Student: The target is mannose-6-phosphate isomerase type II C-terminal domain-containing protein, from an archaeon.

Target sequence: MKIIDKPWGREISLFNNGHVRAKIIEINPGQKLSLQYHNKKIEFLAWIDGSGEIILGNKKRAYNKDTDNKGVMIFPKTRHRFMSTKTEKVRYLELSVGSDLDIIRIEDNYGRINE

Starting binder: QKIFKDKDYKIALELSISFEGDKIKIKVNLYKRDDDGNSLEINVEVEVPRKEVIEENPELPDMTEEELKEYLKSFDDEFLTLMAQDDDVLVKKR

Modelled complex:
Amino acid sequence: MKIIDKPWGREISLFNNGHVRAKIIEINPGQKLSLQYHNKKIEFLAWIDGSGEIILGNKKRAYNKDTDNKGVMIFPKTRHRFMSTKTEKVRYLELSVGSDLDIIRIEDNYGRINE
Amino acid sequence: QKIFKDKDYKIALELSISFEGDKIKIKVNLYKRDDDGNSLEINVEVEVPRKEVIEENPELPDMTEEELKEYLKSFDDEFLTLMAQDDDVLVKKR
């Protein structure tokens, strides 16, 4: 397993061959990832544990042990942002198809303008 | 899943996307093993209402139920096909 540290937490890469990937996204309490979209990449995320929210298109949804819907599909060109709550970290499993370079950031709270 | 633990793989994945009424059911069983003997097993089953998929993805073209099924089936098939190109990987179709 490959661990990639981020300003907001870390990614635990389980598989990545450049075309498809499986990873765990671990978000420290009180953090927001970039608001972004992809031109061709398709993603599926499943809540594992903790407490978080996801902005998807024009909606924001909570993901925790009590929510009914614990999964999300993110299709090309859909704006999305992953977030934790102030008190808990949150973990999601991500499965995705597409290029790792297929990312367009709209907002980034950590000053990363062209990652 | 015992079927993944009986083989000498570094990672095994079982992925299934199906439609149940107005919901999309997604099952993931993932087993990962390190060279150091550490292991991780993730088993998730989630349901996503079709209405929410369409509403949350406004850039998707207007789709019939059958078109959405084919789109998601192509994701499932593509993921498993591309992952299986690696020798250390076991994937199972559903």
């Amino acid at each position: 397993m490959k661990i990639i540290d981020k300003p907001w937490g870390r990614e635990i890469s389980l598989f990545n061959n450049g075309h498809v990937r499986a990873k765990i996204i671990e978000i420290n309490p009180g953090q927001k990832l970039s608001l972004q979209y992809h031109n061709k990449k398709i993603e599926f995320l499943a809540w594992i544990d903790g407490s978080g929210e996801i902005i998807l298109g024009n909606k924001k949804r909570a993901y925790n042990k009590d929510t009914d819907n614990k999964g999300v599909m993110i299709f090309p060109k859909t704006r999305h942002r992953f977030m934790s709550t102030k008190t808990e970290k949150v973990r999601y499993l991500e499965l995705s198809v597409g290029s790792d370079l297929d990312i367009i950031r709209i907002e980034d709270n950590y000053g990363r303008i062209n990652e | 899943q015992k079927i993944f633990k009986d083989k000498d793989y570094k990672i095994a994945l079982e992925l299934s996307i199906s439609f149940e009424g107005d919901k999309i059911k997604i099952k993931v069983n993932l087993y990962k093993r390190d060279d150091d003997g550490n292991s991780l097993e993730i088993n998730v089953e989630v349901e996503v209402p079709r209405k929410e998929v369409i509403e949350e993805n406004p850039e998707l073209p207007d789709m019939t139920e059958e078109e959405l099924k084919e789109y998601l089936k192509s994701f499932d098939d593509e993921f498993l096909t591309l992952m299986a190109q690696d020798d250390d990987v076991l994937v199972k179709k559903r």

Tutor: All structures and binding outcomes here are computed, not measured.

Student: How does the binder edit E56D compare with the starting design?

Tutor: It probably outperforms it, and becomes the baseline. In helix 2, E56 lies against target L56 and forms a salt bridge with target R61. Aspartate keeps both contacts and also packs against R61, so the shorter acid may fit more snugly.

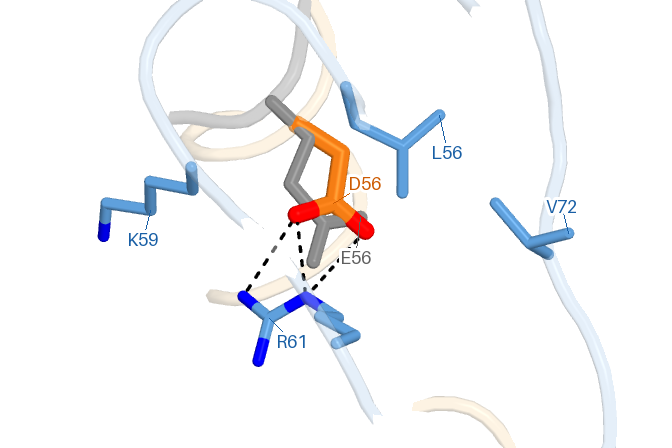
E56D beside target L56, K59, R61 and V72, with the old side chain gray, the new one orange and target residues blue. Throughout, dashed lines are the polar contacts of just the one model drawn; a bond that most other predictions lack is treated as absent in the text.

Student: Would E47P+V48I compromise the binder's hold?

Tutor: Unlikely; the hold is predicted to tighten, and both edits join the baseline. In strand 3, V48 touches target G71, and the larger isoleucine reaches V72 too. Position 47 only grazes the target before and after. The added hydrophobic contact is a plausible cause, but this round cannot separate the two edits.

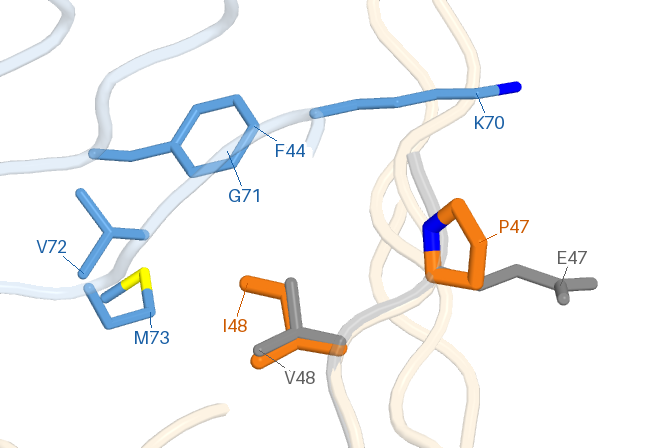
E47P+V48I with target F44, K70, G71, V72 and M73.

Student: What's the verdict on L40I?

Tutor: Neutral, with predicted binding about unchanged, so the baseline stays. L40 in strand 3 touches target M1 and L14, while isoleucine keeps only M1. The L14 contact seems dispensable, perhaps because binder I11, L30 and K32 also cover that residue.

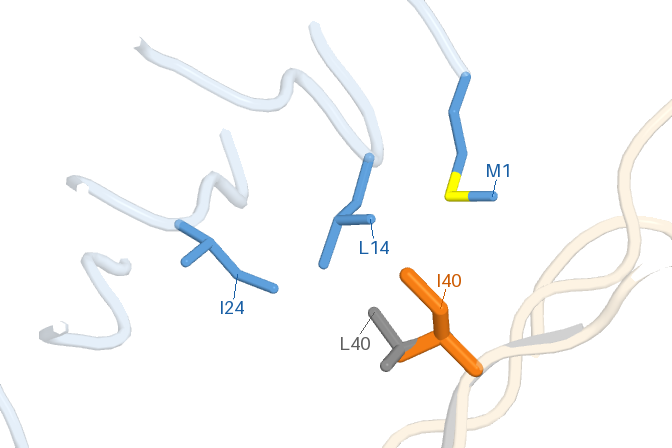
L40I with target M1, L14 and I24.

Student: Evaluate M83F against the baseline.

Tutor: It probably underperforms by a wide margin. M83 in helix 3 rests on target F15, as does phenylalanine, but binder D86 loses its hydrogen bond to target N17. A rigid ring may disturb a spot that flexible methionine fits, though the contacts hardly explain so large a drop.

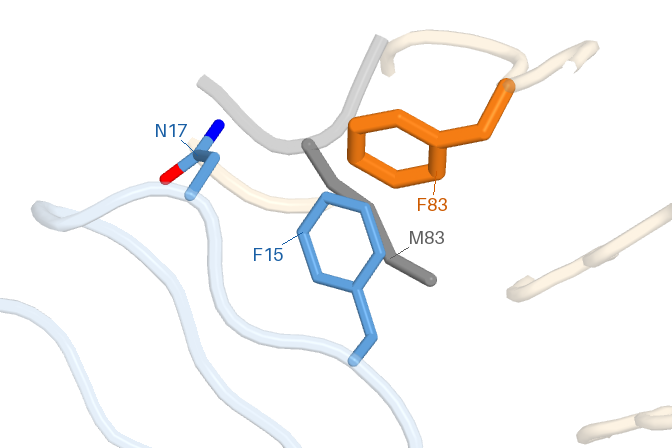
M83F with target F15 and N17, the old binder laid onto the new pose.

Student: Is F79W likely to loosen the hold?

Tutor: Yes, a looser hold is expected. F79 in helix 3 nestles among target V20, R21, L95, S96 and V97. Tryptophan gains a hydrogen bond to the S96 backbone but stops packing against R21 and S96. Binder F75 also leaves target F44, and binder D86 loses its bond to target N17. The larger ring seems a poorer fit.

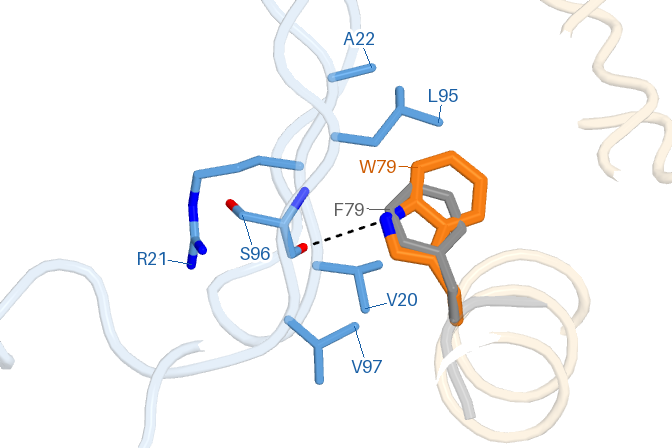
F79W with target V20, R21, L95, S96 and V97.

Student: And the verdict on K32E?

Tutor: Unfavourable, with weaker predicted binding. K32 in strand 2 touches target M1 and L14 and donates a hydrogen bond to the L14 backbone. Glutamate still touches both but bonds to the M1 backbone instead, and binder D86 again loses its bond to target N17. Negative charge may suit this spot poorly.

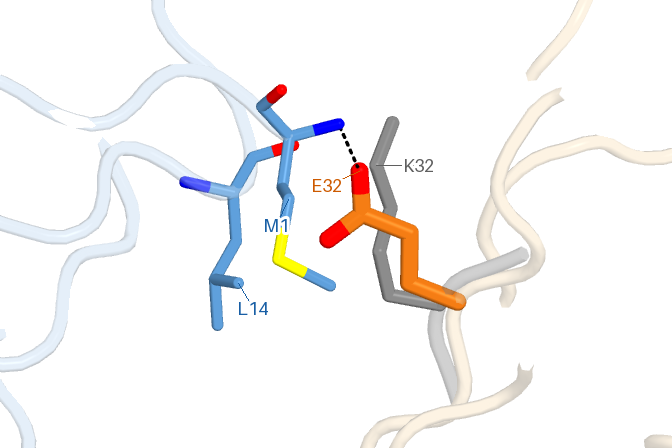
K32E with target M1 and L14.

Student: How does the binder's F75L measure up?

Tutor: It probably matches the baseline, which stays. Binder F75 in helix 3 contacts target I42, F44, M73 and V97, whereas leucine reaches I42 and the target's own F75. Binder V53, Y71 and L72 also lose some packing, while binder D34 meets target M1. A smaller hydrophobic side chain apparently suffices, despite the lost contacts.

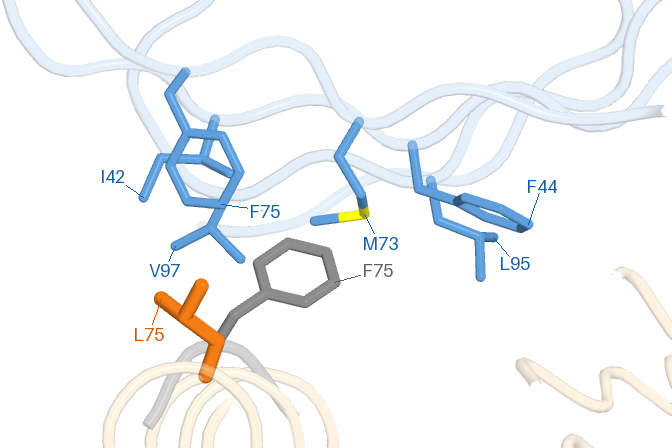
Binder F75L with target I42, F44, M73, F75 and V97.

Student: Would E52K weaken the grip?

Tutor: Unlikely; the modelled grip stays about the same, and the baseline keeps E52. This helix 2 glutamate forms a salt bridge with target R61. Lysine still lies against R61 but puts two positive charges close together. Tolerance of that reversal suggests this bridge contributes little.

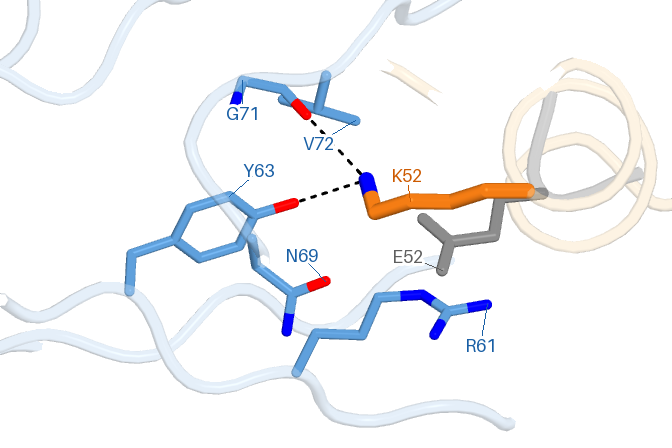
E52K with target R61, Y63, N69 and V72.

Student: What's the call on D56E?

Tutor: Strongly unfavourable, with far weaker binding predicted. This edit restores the original residue in helix 2. D56 packs against target L56 and R61 and forms a salt bridge with the arginine, but glutamate now only brushes target K59. Binder D86 also loses its bond to target N17. Both acids carry the same charge, so side-chain length probably matters here.

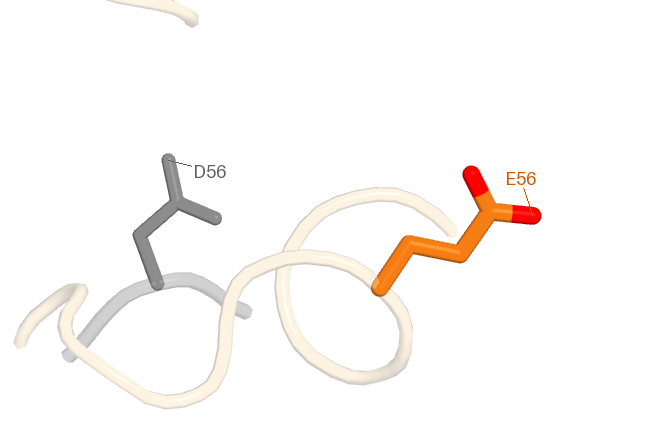
D56E, with the old binder laid onto the new pose and no target residue near enough to be drawn.

Student: How does E52Y compare with the baseline?

Tutor: It probably falls far short. The variant has no reliable placement on the target, so what replaces this helix 2 contact with target R61 is unknown. Since lysine is tolerated, losing the salt bridge is not enough to explain it. The ring's bulk may be the problem.

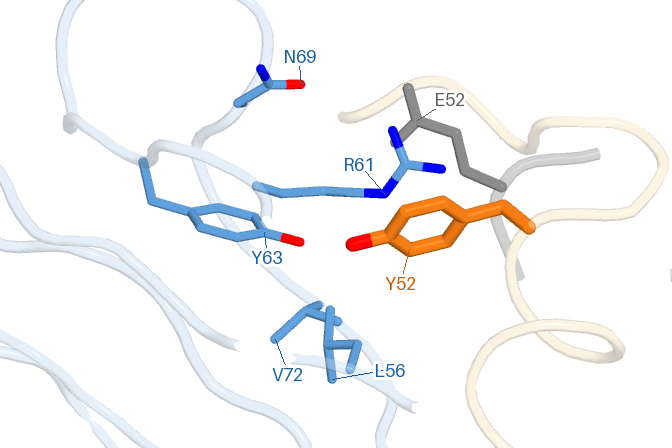
E52Y with target L56, R61, Y63, N69 and V72, the variant laid onto the earlier design's pose.

Student: Would L60M compromise the hold?

Tutor: Yes, the predicted hold is far weaker. L60, in the loop between helices 2 and 3, leans on target F75, and so does methionine. Binder L68 gains a contact with that ring, while binder P58 leaves target G57 and binder D86 loses its bond to target N17. Branched leucine may position the loop better, but the contacts leave the size of the loss unexplained.

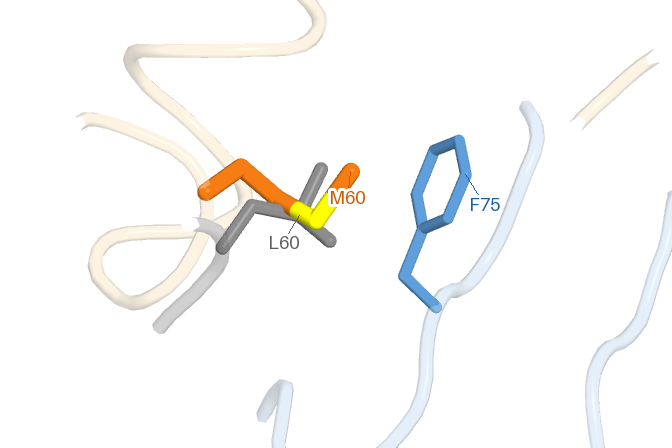
L60M with target F75.

Student: What's the verdict on M83E?

Tutor: Unfavourable; computed binding weakens. Methionine in helix 3 covers target F15, whereas glutamate finds no lasting contact. Binder I11 also slips off target L14, and binder F79 off target R21 and S96. A carboxylate prefers water to an aromatic face, which may be why it cannot stand in for methionine.

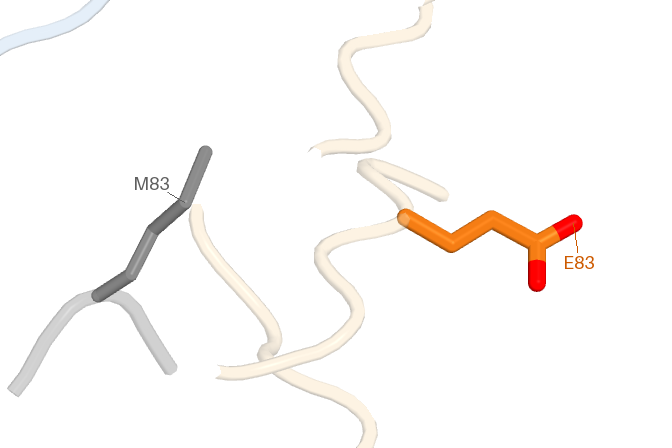
M83E, with the old binder laid onto the new pose and no target residue close enough to show.

Student: Evaluate L60V+L82G against the baseline.

Tutor: It probably does far worse. In the baseline, loop residue L60 touches target F75, while L82 in helix 3 lies against target H19 and V20, its backbone hydrogen-bonded to N17. The variant cannot be placed with confidence, so its contacts are unknown. Both edits remove hydrophobic surface, and glycine tends to destabilize helices, but either edit could be responsible.

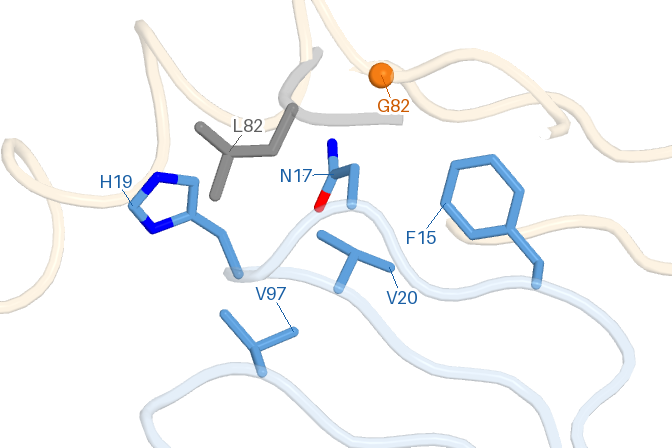
L82G with target F15, N17, H19, V20 and V97.

Student: Is I26Y+K32Y likely to loosen the grip?

Tutor: Unlikely; about the same grip is expected, so the baseline stays. Both positions are in strand 2. I26 touches target F44 and M73, and tyrosine keeps only F44. Y32 preserves lysine's packing against target M1 and L14, but its hydrogen bond goes to the backbone of M1 rather than L14. Binder D34 and N38 gain contacts with target M1, while binder V28 leaves target L93 and binder L72 leaves target F75. The gains and losses may cancel.

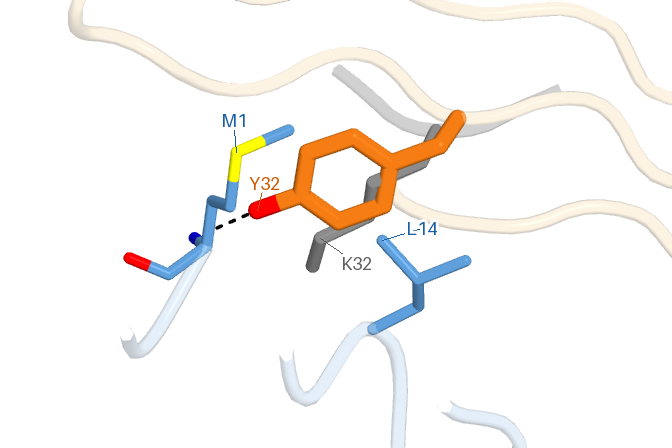
K32Y with target M1 and L14.

Student: And the call on I26Y+V89L?

Tutor: Unfavourable, with weaker modelled binding. This time Y26 keeps both target F44 and M73 and adds a hydrogen bond to the target's L45 backbone. V89 in strand 4 rests on target F15, but leucine makes no consistent contact. Packing elsewhere shifts both ways, including binder I11 leaving target L14. The previous round makes V89L the likelier cause, though neither edit is tried alone.

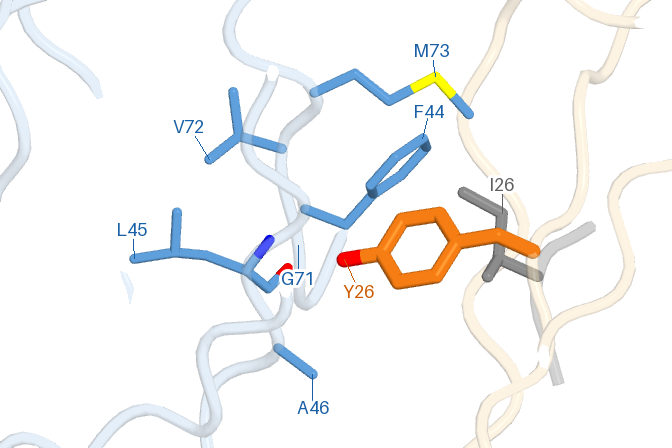
I26Y with target F44, L45, A46 and M73.

Student: How does P58Q measure up?

Tutor: It probably underperforms the baseline by a long way. P58 sits in the loop after helix 2 and touches target G57. With glutamine, the binder's position is too uncertain to read new contacts. Proline restricts the backbone, so it may hold the loop in shape for neighbouring N57, which hydrogen-bonds to target M73, F75 and T78.

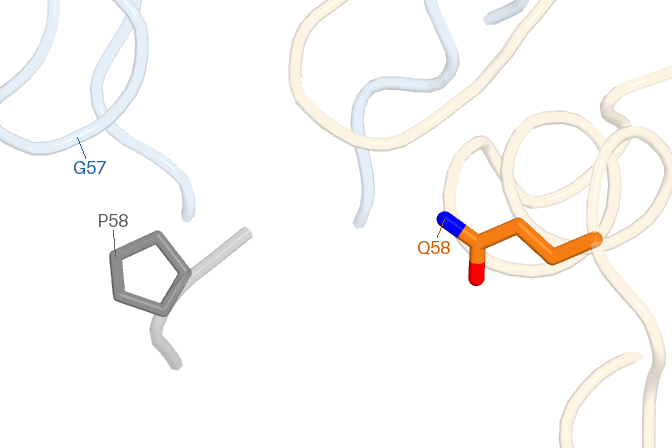
P58Q with target G57, the variant laid onto the earlier design's pose.

Student: Would I26Q+F79K weaken the hold?

Tutor: Yes, a large loss is predicted. I26 in strand 2 covers target F44 and M73, and F79 in helix 3 fills the patch around target V20, L95 and V97. No trustworthy arrangement emerges for the variant. Burying an amide and a charge against these mostly nonpolar surfaces is probably costly, but the round cannot divide the blame.

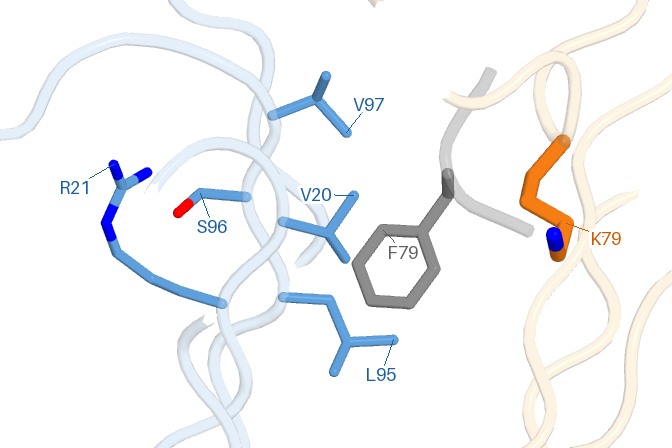
F79K with target V20, R21, L95, S96 and V97.

Student: What's the verdict on I11E?

Tutor: Very unfavourable, with far weaker computed binding. I11 in strand 1 packs against target L14 and F15, which glutamate merely grazes. Binder L82 and D86 both lose their hydrogen bonds to target N17, and binder V53 leaves target F75, although binder E78 gains a bond to target H19. A charge beside this hydrophobic pair seems to unsettle the surrounding interface.

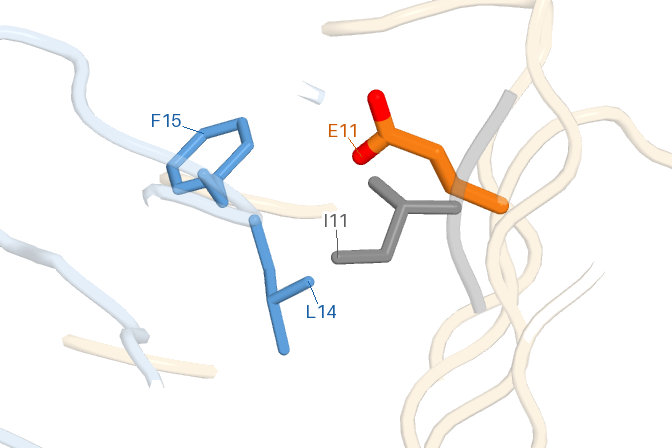
I11E with target L14 and F15.

Student: Which design is best overall?

Tutor: The one carrying E47P+V48I+E56D. It is predicted to bind far better than the start, and its interface is modelled with confidence.

Final binder: QKIFKDKDYKIALELSISFEGDKIKIKVNLYKRDDDGNSLEINVEVPIPRKEVIEDNPELPDMTEEELKEYLKSFDDEFLTLMAQDDDVLVKKR

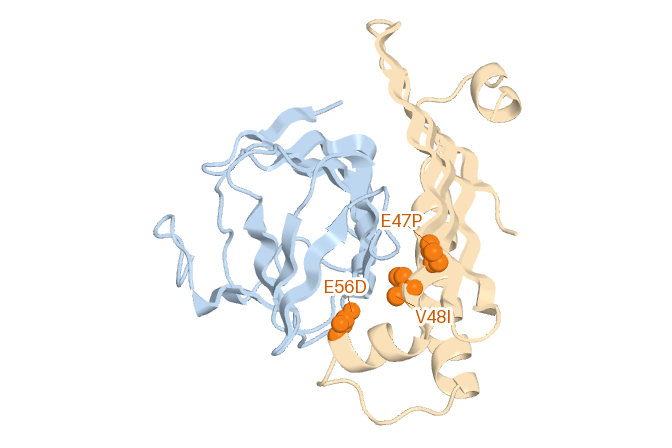
The whole final complex, with the target pale blue, the binder pale orange and side chains that differ from the start as orange spheres.

Student: So what does this target want from a binder?

Tutor: The predictions favour well-fitted hydrophobic side chains across the target's strands. Binder I11 and M83 cover the patch at target L14 and F15, probably helped by V89. Binder F79 suits the area around target V20, L95 and V97 better than tryptophan does. Binder I48, favoured together with P47, reaches target G71 and V72.

Beside target R61, they favour the short acid aspartate at binder position 56. In the following binder loop they prefer proline at 58 and leucine at 60. Binder N57 supplies hydrogen bonds there, though no round tests it. There is some latitude elsewhere, since isoleucine at 40, lysine at 52, leucine at 75 and paired tyrosines at 26 and 32 each leave predicted binding about level.

They argue against glutamate at binder positions 11, 32, 56 and 83, tyrosine at 52, methionine at 60 and phenylalanine at 83. Shrinking 60 and 82 together, or making both 26 and 79 polar, is also disfavoured. Even a similar side chain can carry a large predicted cost, so length and shape deserve as much attention as chemical class.